Researcher: An aspartate sits in an exposed loop among the helices of this site on our target, a bacterial DNA-binding regulator of the MarR family.

The target sequence is MANKRAIPDIQINDAMLALDRQLCFAIYSAAHAFNRTYKPLLEPHGLTYPQYLVLLSLWQDDAKTVKALGEALHLDSGTLSPLLKRLEASGYIARTRDRADERQVLITLTGKGKEMKAAAGGILMEIGKASGCTVEELGALGAGLQALADNLRAGHSHSQDPDPADQPEGAPGK

The starting 81-residue minibinder is GEEEFLEELKKEVLEAFEEMKPTPDVLLARKEAREKLKEVKNLEEFKELLEEFMNKFEGDRDTFILAMDIKGEIEEYLENQ

Modeller: All structures and binding outcomes here are computed predictions, with nothing measured. Each round compares a variant of the binder with the incumbent, the best design so far.

Researcher: What does E to S at position 19 do to affinity?

Modeller: Predicted affinity holds, and the incumbent stays. In helix 1, glutamate only grazes the target around D76 and G78, and serine does likewise.

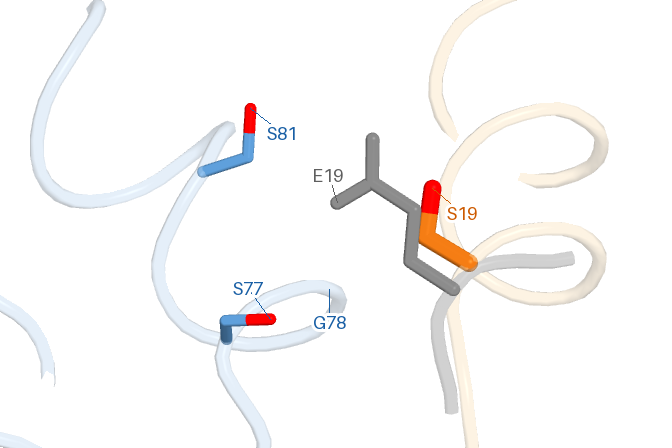
E to S at position 19, old side chain gray and new orange, with target S77, G78 and S81 in blue. In every panel, a dashed line is a polar contact in that particular model; only those that persist from model to model count as bonds in the text.

Researcher: Is D to N at position 62 an upgrade?

Modeller: Yes, a predicted upgrade, and it carries forward. From helix 4, both residues lie against target L75 and hydrogen-bond to T79 and the D76 backbone. Asparagine probably helps by removing a negative charge beside that aspartate. Binder E8 also gains a salt bridge to target K85.

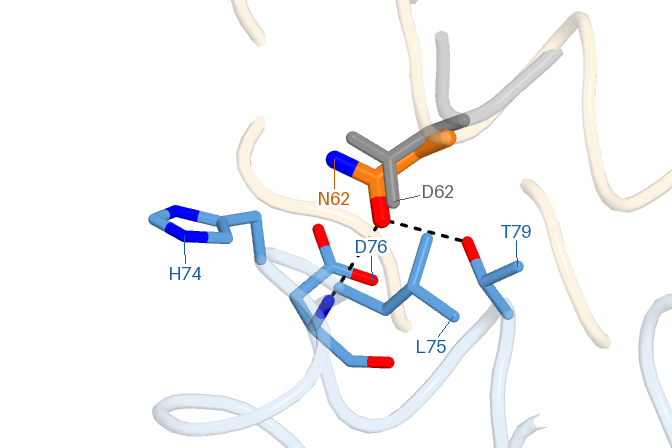
D to N at position 62, with target L75, D76 and T79.

Researcher: Does M to S at position 20, with N to E at position 62, lose affinity?

Modeller: Yes, the predicted loss is large. Binder M20 and N62 both rest on target D76 and T79, whereas the variant cannot be placed reliably. Lost packing or renewed repulsion could be responsible.

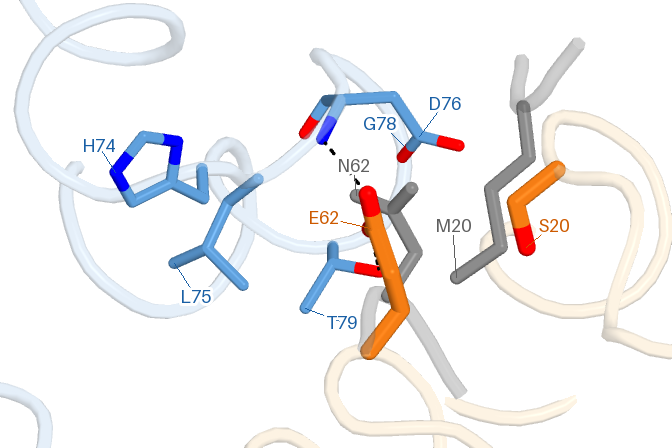
M to S at position 20 and N to E at position 62, with target D76 and T79.

Researcher: Would D to S at position 69, with E to H at position 73, mature affinity?

Modeller: No, modelled affinity erodes sharply. These helix 4 positions lose their hydrogen bonds to target T48 and Q51, and histidine replaces the salt bridge to target R86 with a hydrogen bond. Their separate costs are unknown.

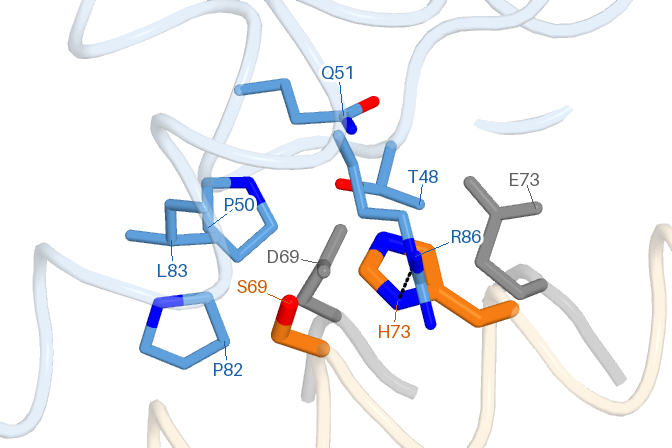
D to S at position 69 and E to H at position 73, with target T48, Q51 and R86.

Researcher: What do E to G at position 19 and E to K at position 79 do?

Modeller: They raise predicted affinity, and both are kept. Glycine makes a backbone-to-backbone hydrogen bond with target G78. In helix 4, E79 pairs with target K39 but sits near the like-charged E43, while lysine bridges to E43. Either substitution could explain the gain.

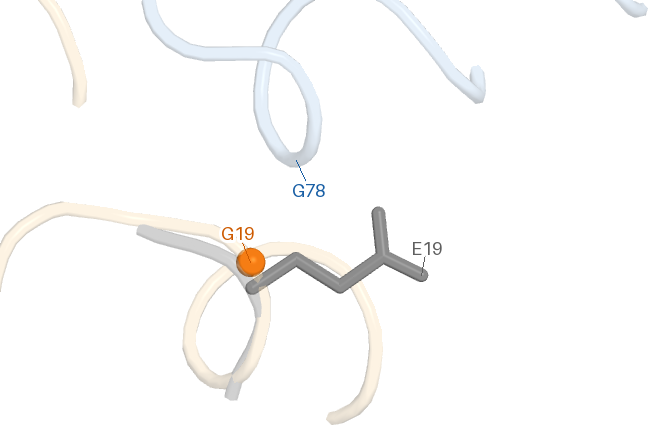
E to G at position 19, with target G78 and the old binder laid onto the new pose.

Researcher: Is E to D at position 12, with F to Y at position 64, an upgrade?

Modeller: Yes, a computed upgrade, giving a new incumbent. The contacts do not explain it: aspartate keeps the salt bridge to target K85 but drops R86, and tyrosine merely brushes target H32 and N35, where phenylalanine makes no lasting contact.

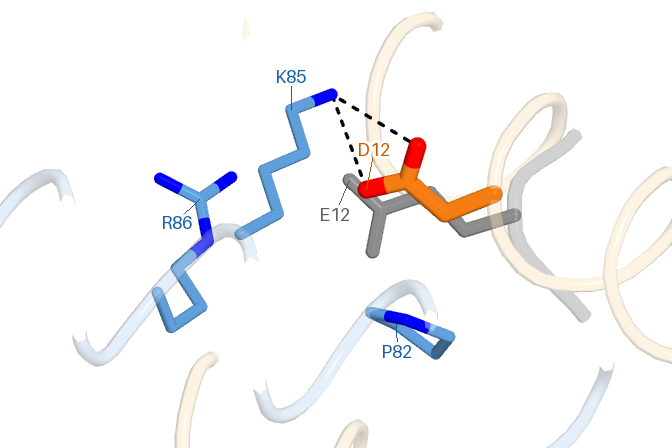
E to D at position 12, with target K85 and R86.

Researcher: Does I to Y at position 65, with E to Y at position 75, lose affinity?

Modeller: Yes, predicted affinity is lost. Binder Y65 reaches target Y49 but gives up T79. The salt bridge from position 75 to target K39 disappears, as does the one from binder K79 to target E43.

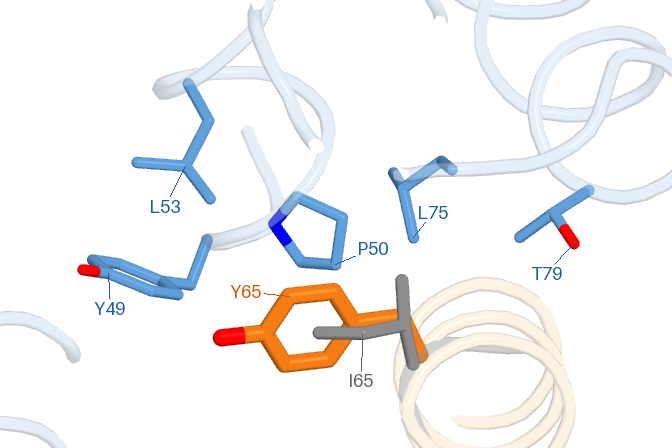
I to Y at position 65, with target Y49, P50, L75 and T79.

Researcher: Would A to L at position 16, with N to Y at position 62, mature affinity?

Modeller: No, expected affinity falls steeply, and no dependable binding arrangement emerges. Binder A16 sits against target P82, and N62 against the D76 loop. Larger side chains may crowd either spot.

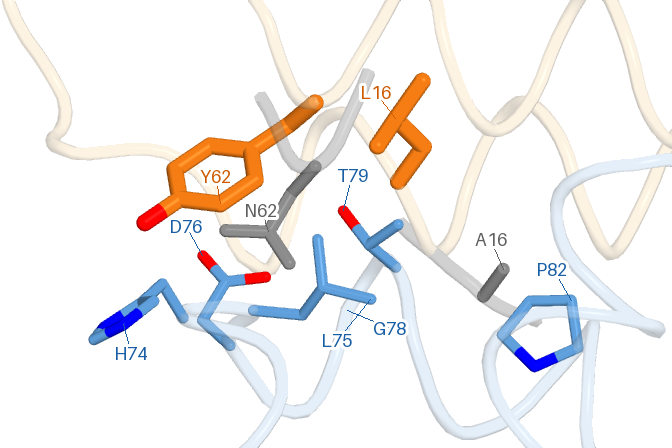
A to L at position 16 and N to Y at position 62, with target D76, T79 and P82.

Researcher: What does G to K at position 19 do?

Modeller: It reduces predicted affinity. Lysine leans on target G78 without the backbone hydrogen bond, and binder N62 loses a hydrogen bond to target D76. Glycine, lacking a side chain, probably lets the backbones approach more closely.

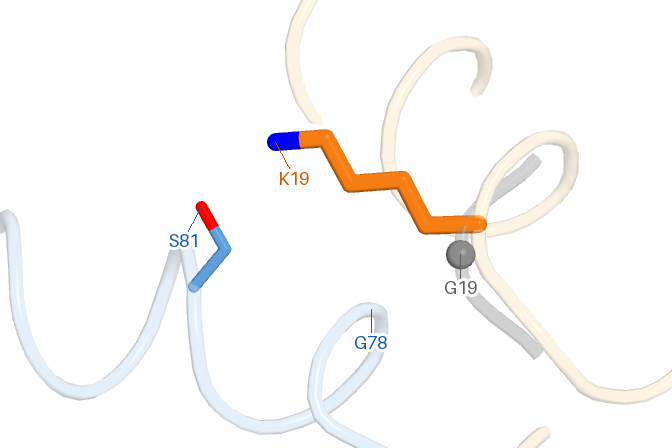
G to K at position 19, with target G78 and S81.

Researcher: Is D to Y at position 69 an upgrade?

Modeller: No, a large predicted downgrade. Tyrosine touches more of the target and bonds to its P82 backbone, but forfeits the hydrogen bonds to T48 and Q51. Broader contact apparently cannot replace that polar fit.

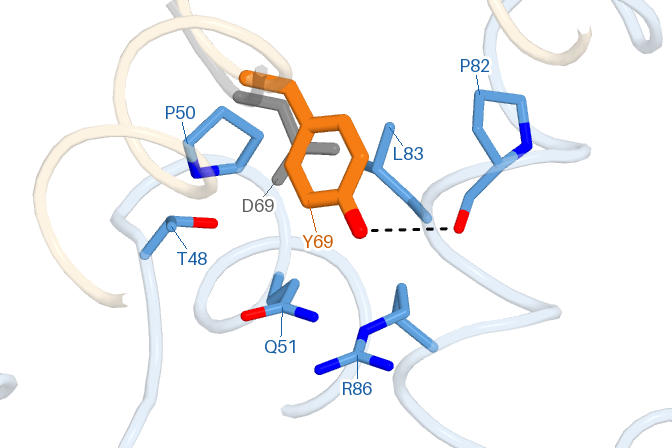
D to Y at position 69, with target T48, Q51 and P82.

Researcher: Does K to N at position 21, with E to F at position 58, lose affinity?

Modeller: No, modelled affinity is preserved, though neither loop substitution is kept. Position 21 retains its backbone hydrogen bond to target D76. Phenylalanine still meets target Y28 but loses the hydrogen bond to H32, perhaps offset by new ones from binder N55 and Y64.

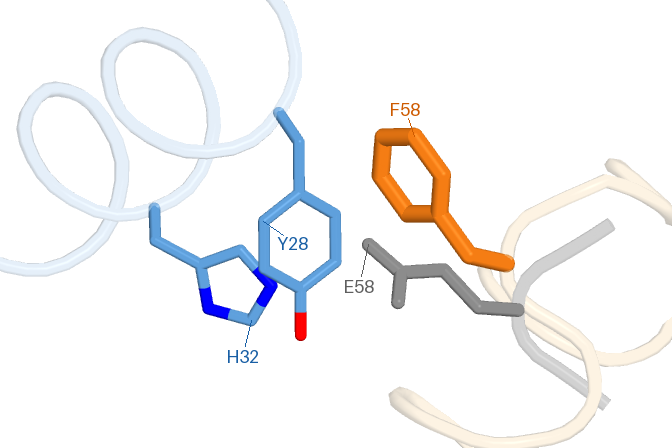
E to F at position 58, with target Y28 and H32.

Researcher: Would D to A at position 12, with I to L at position 65, mature affinity?

Modeller: No, predicted affinity erodes. Target K85 loses its salt bridges to binder positions 12 and 8. Leucine keeps target P50 and L75 but misses T79, so both charge and shape may contribute.

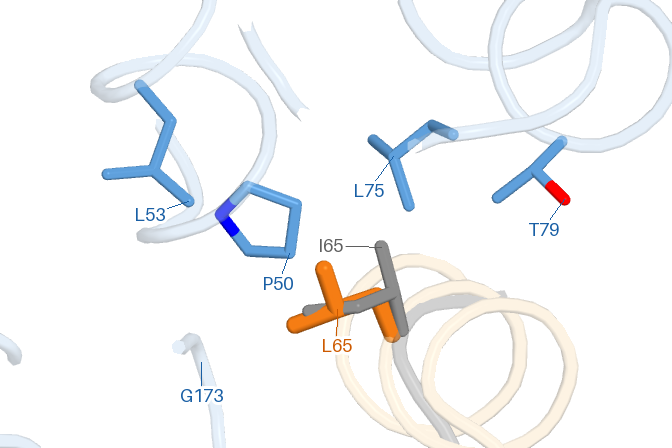
I to L at position 65, with target P50, L75 and T79.

Researcher: What does E to D at position 8 do?

Modeller: It leaves computed affinity about level, so E8 stays. The shorter acid bridges to target R86 as well as K85, with no evident benefit.

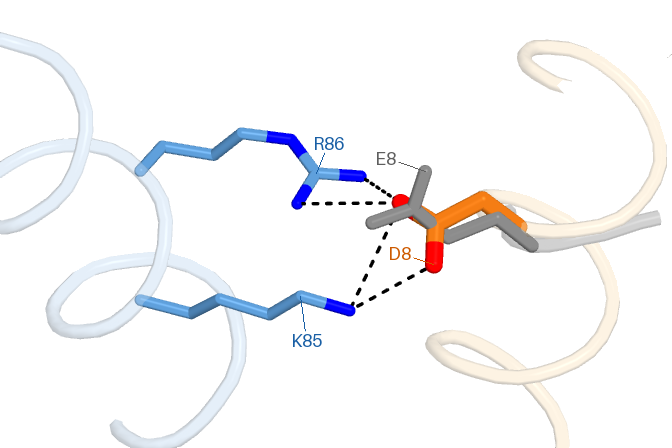
E to D at position 8, with target K85 and R86.

Researcher: Is M to Q at position 20, with E to M at position 73, an upgrade?

Modeller: No, a predicted downgrade. Glutamine trades packing against target T79 for a hydrogen bond. Binder M73 still touches target R86, but loses the salt bridge there and the hydrogen bond to Q51, a plausible cost that this pair cannot isolate.

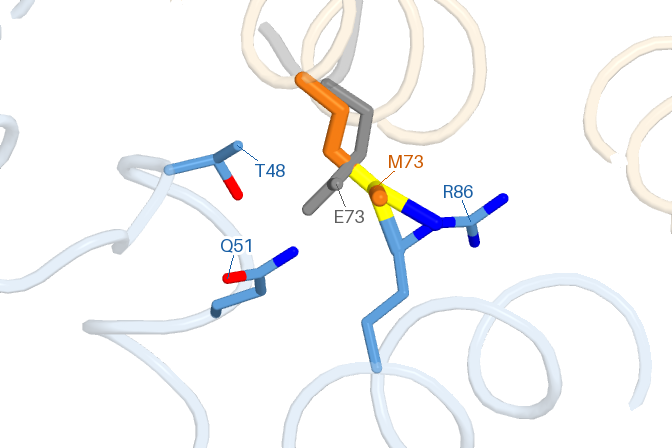
E to M at position 73, with target Q51 and R86.

Researcher: Does M to L at position 68 lose affinity?

Modeller: No, expected affinity is preserved, and the incumbent stands. Leucine stays on target P50 while leaving Y49, suggesting either hydrophobic side chain suffices.

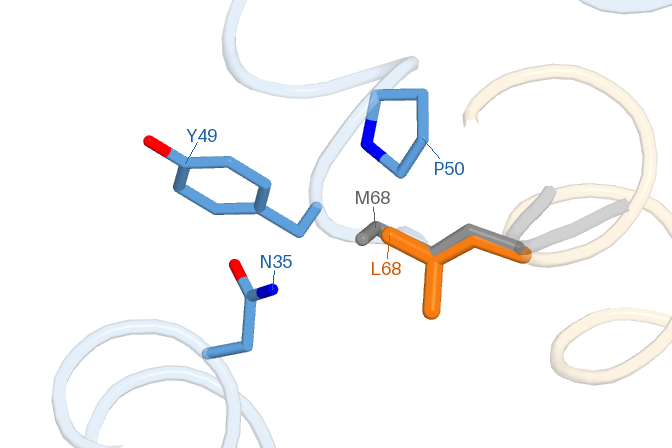
M to L at position 68, with target Y49 and P50.

Researcher: Would R to A at position 61, with N to I at position 62, mature affinity?

Modeller: No, predicted affinity drops heavily, and the binder's placement becomes uncertain. In the incumbent, R61 hydrogen-bonds to the target L73 backbone, and N62 to target D76 and T79. Neither new side chain can make such bonds.

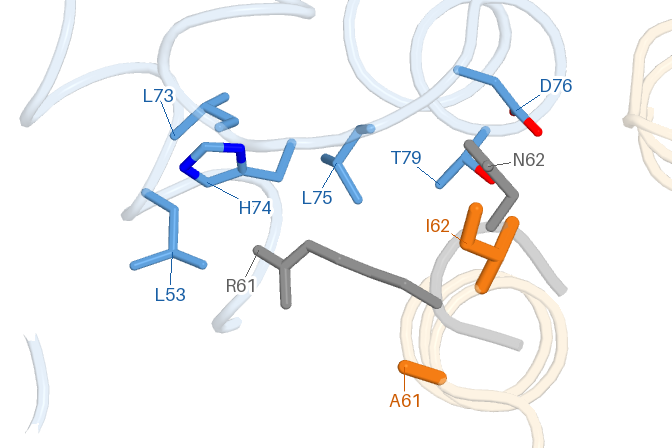
R to A at position 61 and N to I at position 62, with target L73, D76 and T79.

Researcher: What do R to G at position 61 and E to M at position 76 do?

Modeller: They raise predicted affinity, and both carry forward. Glycine gives up arginine's bond to target L73 and only skims L75. Methionine settles against target E43, G46 and L47, a patch glutamate hardly reaches. Added packing and one less acid near E43 may explain the gain, though neither substitution appears alone.

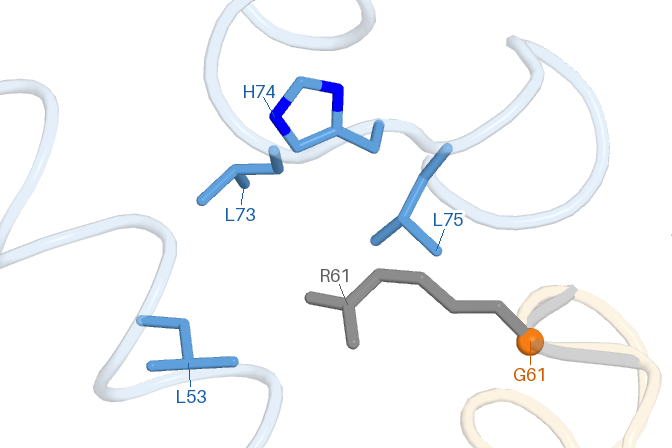
R to G at position 61, with target L73, H74 and L75.

Researcher: Is A to H at position 16, with E to W at position 58, an upgrade?

Modeller: No, a severe predicted downgrade. Position 16 shifts from target P82 to T79, binder G19 loses its backbone bond, and binder E8 loses its salt bridge. Tryptophan keeps little of glutamate's contact with target Y28. Histidine may be pushing helix 1 out of place.

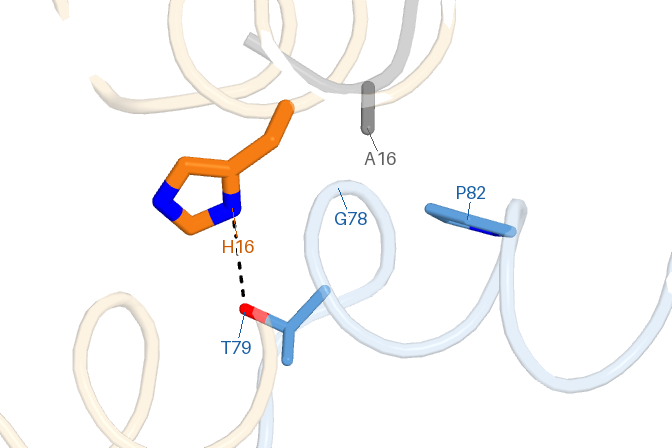
A to H at position 16, with target G78, T79 and P82.

Researcher: Which design ranks best overall?

Modeller: The incumbent carrying D12, G19, G61, N62, Y64, M76 and K79. It is predicted to bind far better than the start, with a confidently modelled interface.

Its sequence is GEEEFLEELKKDVLEAFEGMKPTPDVLLARKEAREKLKEVKNLEEFKELLEEFMNKFEGDGNTYILAMDIKGEIEMYLKNQ

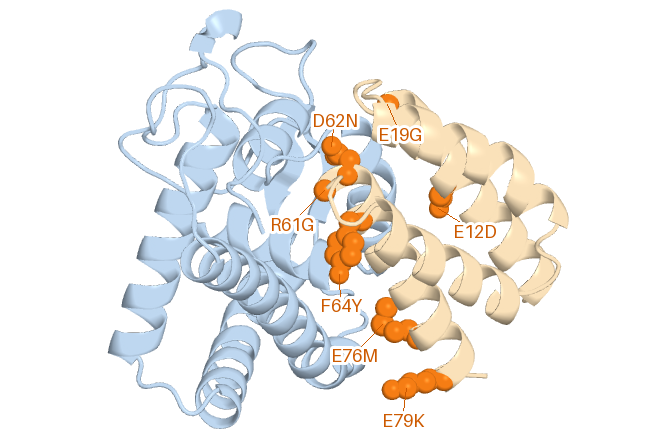
The final complex, target pale blue and binder pale orange, with side chains that differ from the start as orange spheres.

Researcher: What does this target want from a binder?

Modeller: The predictions favor precise polar contacts from binder helix 4: a neutral amide at 62 for target D76 and T79, aspartate at 69 for T48 and Q51, and glutamate at 73 for Q51 and R86. Hydrophobic binder residues accompany them, with I65 and either methionine or leucine at 68 over target P50, and M76 and a positive K79 beside target E43.

Along helix 1 and its loop, they favor acids at 8 and 12 facing target K85 and R86, alanine at 16 against P82, glycine at 19 beside G78, and methionine at 20 on T79. They disfavor bulk at 16, acidic or hydrophobic residues at 62, and removing the acids at 69 and 73. The evidence is most direct at 19, 62 and 69, while most other preferences rest on paired substitutions.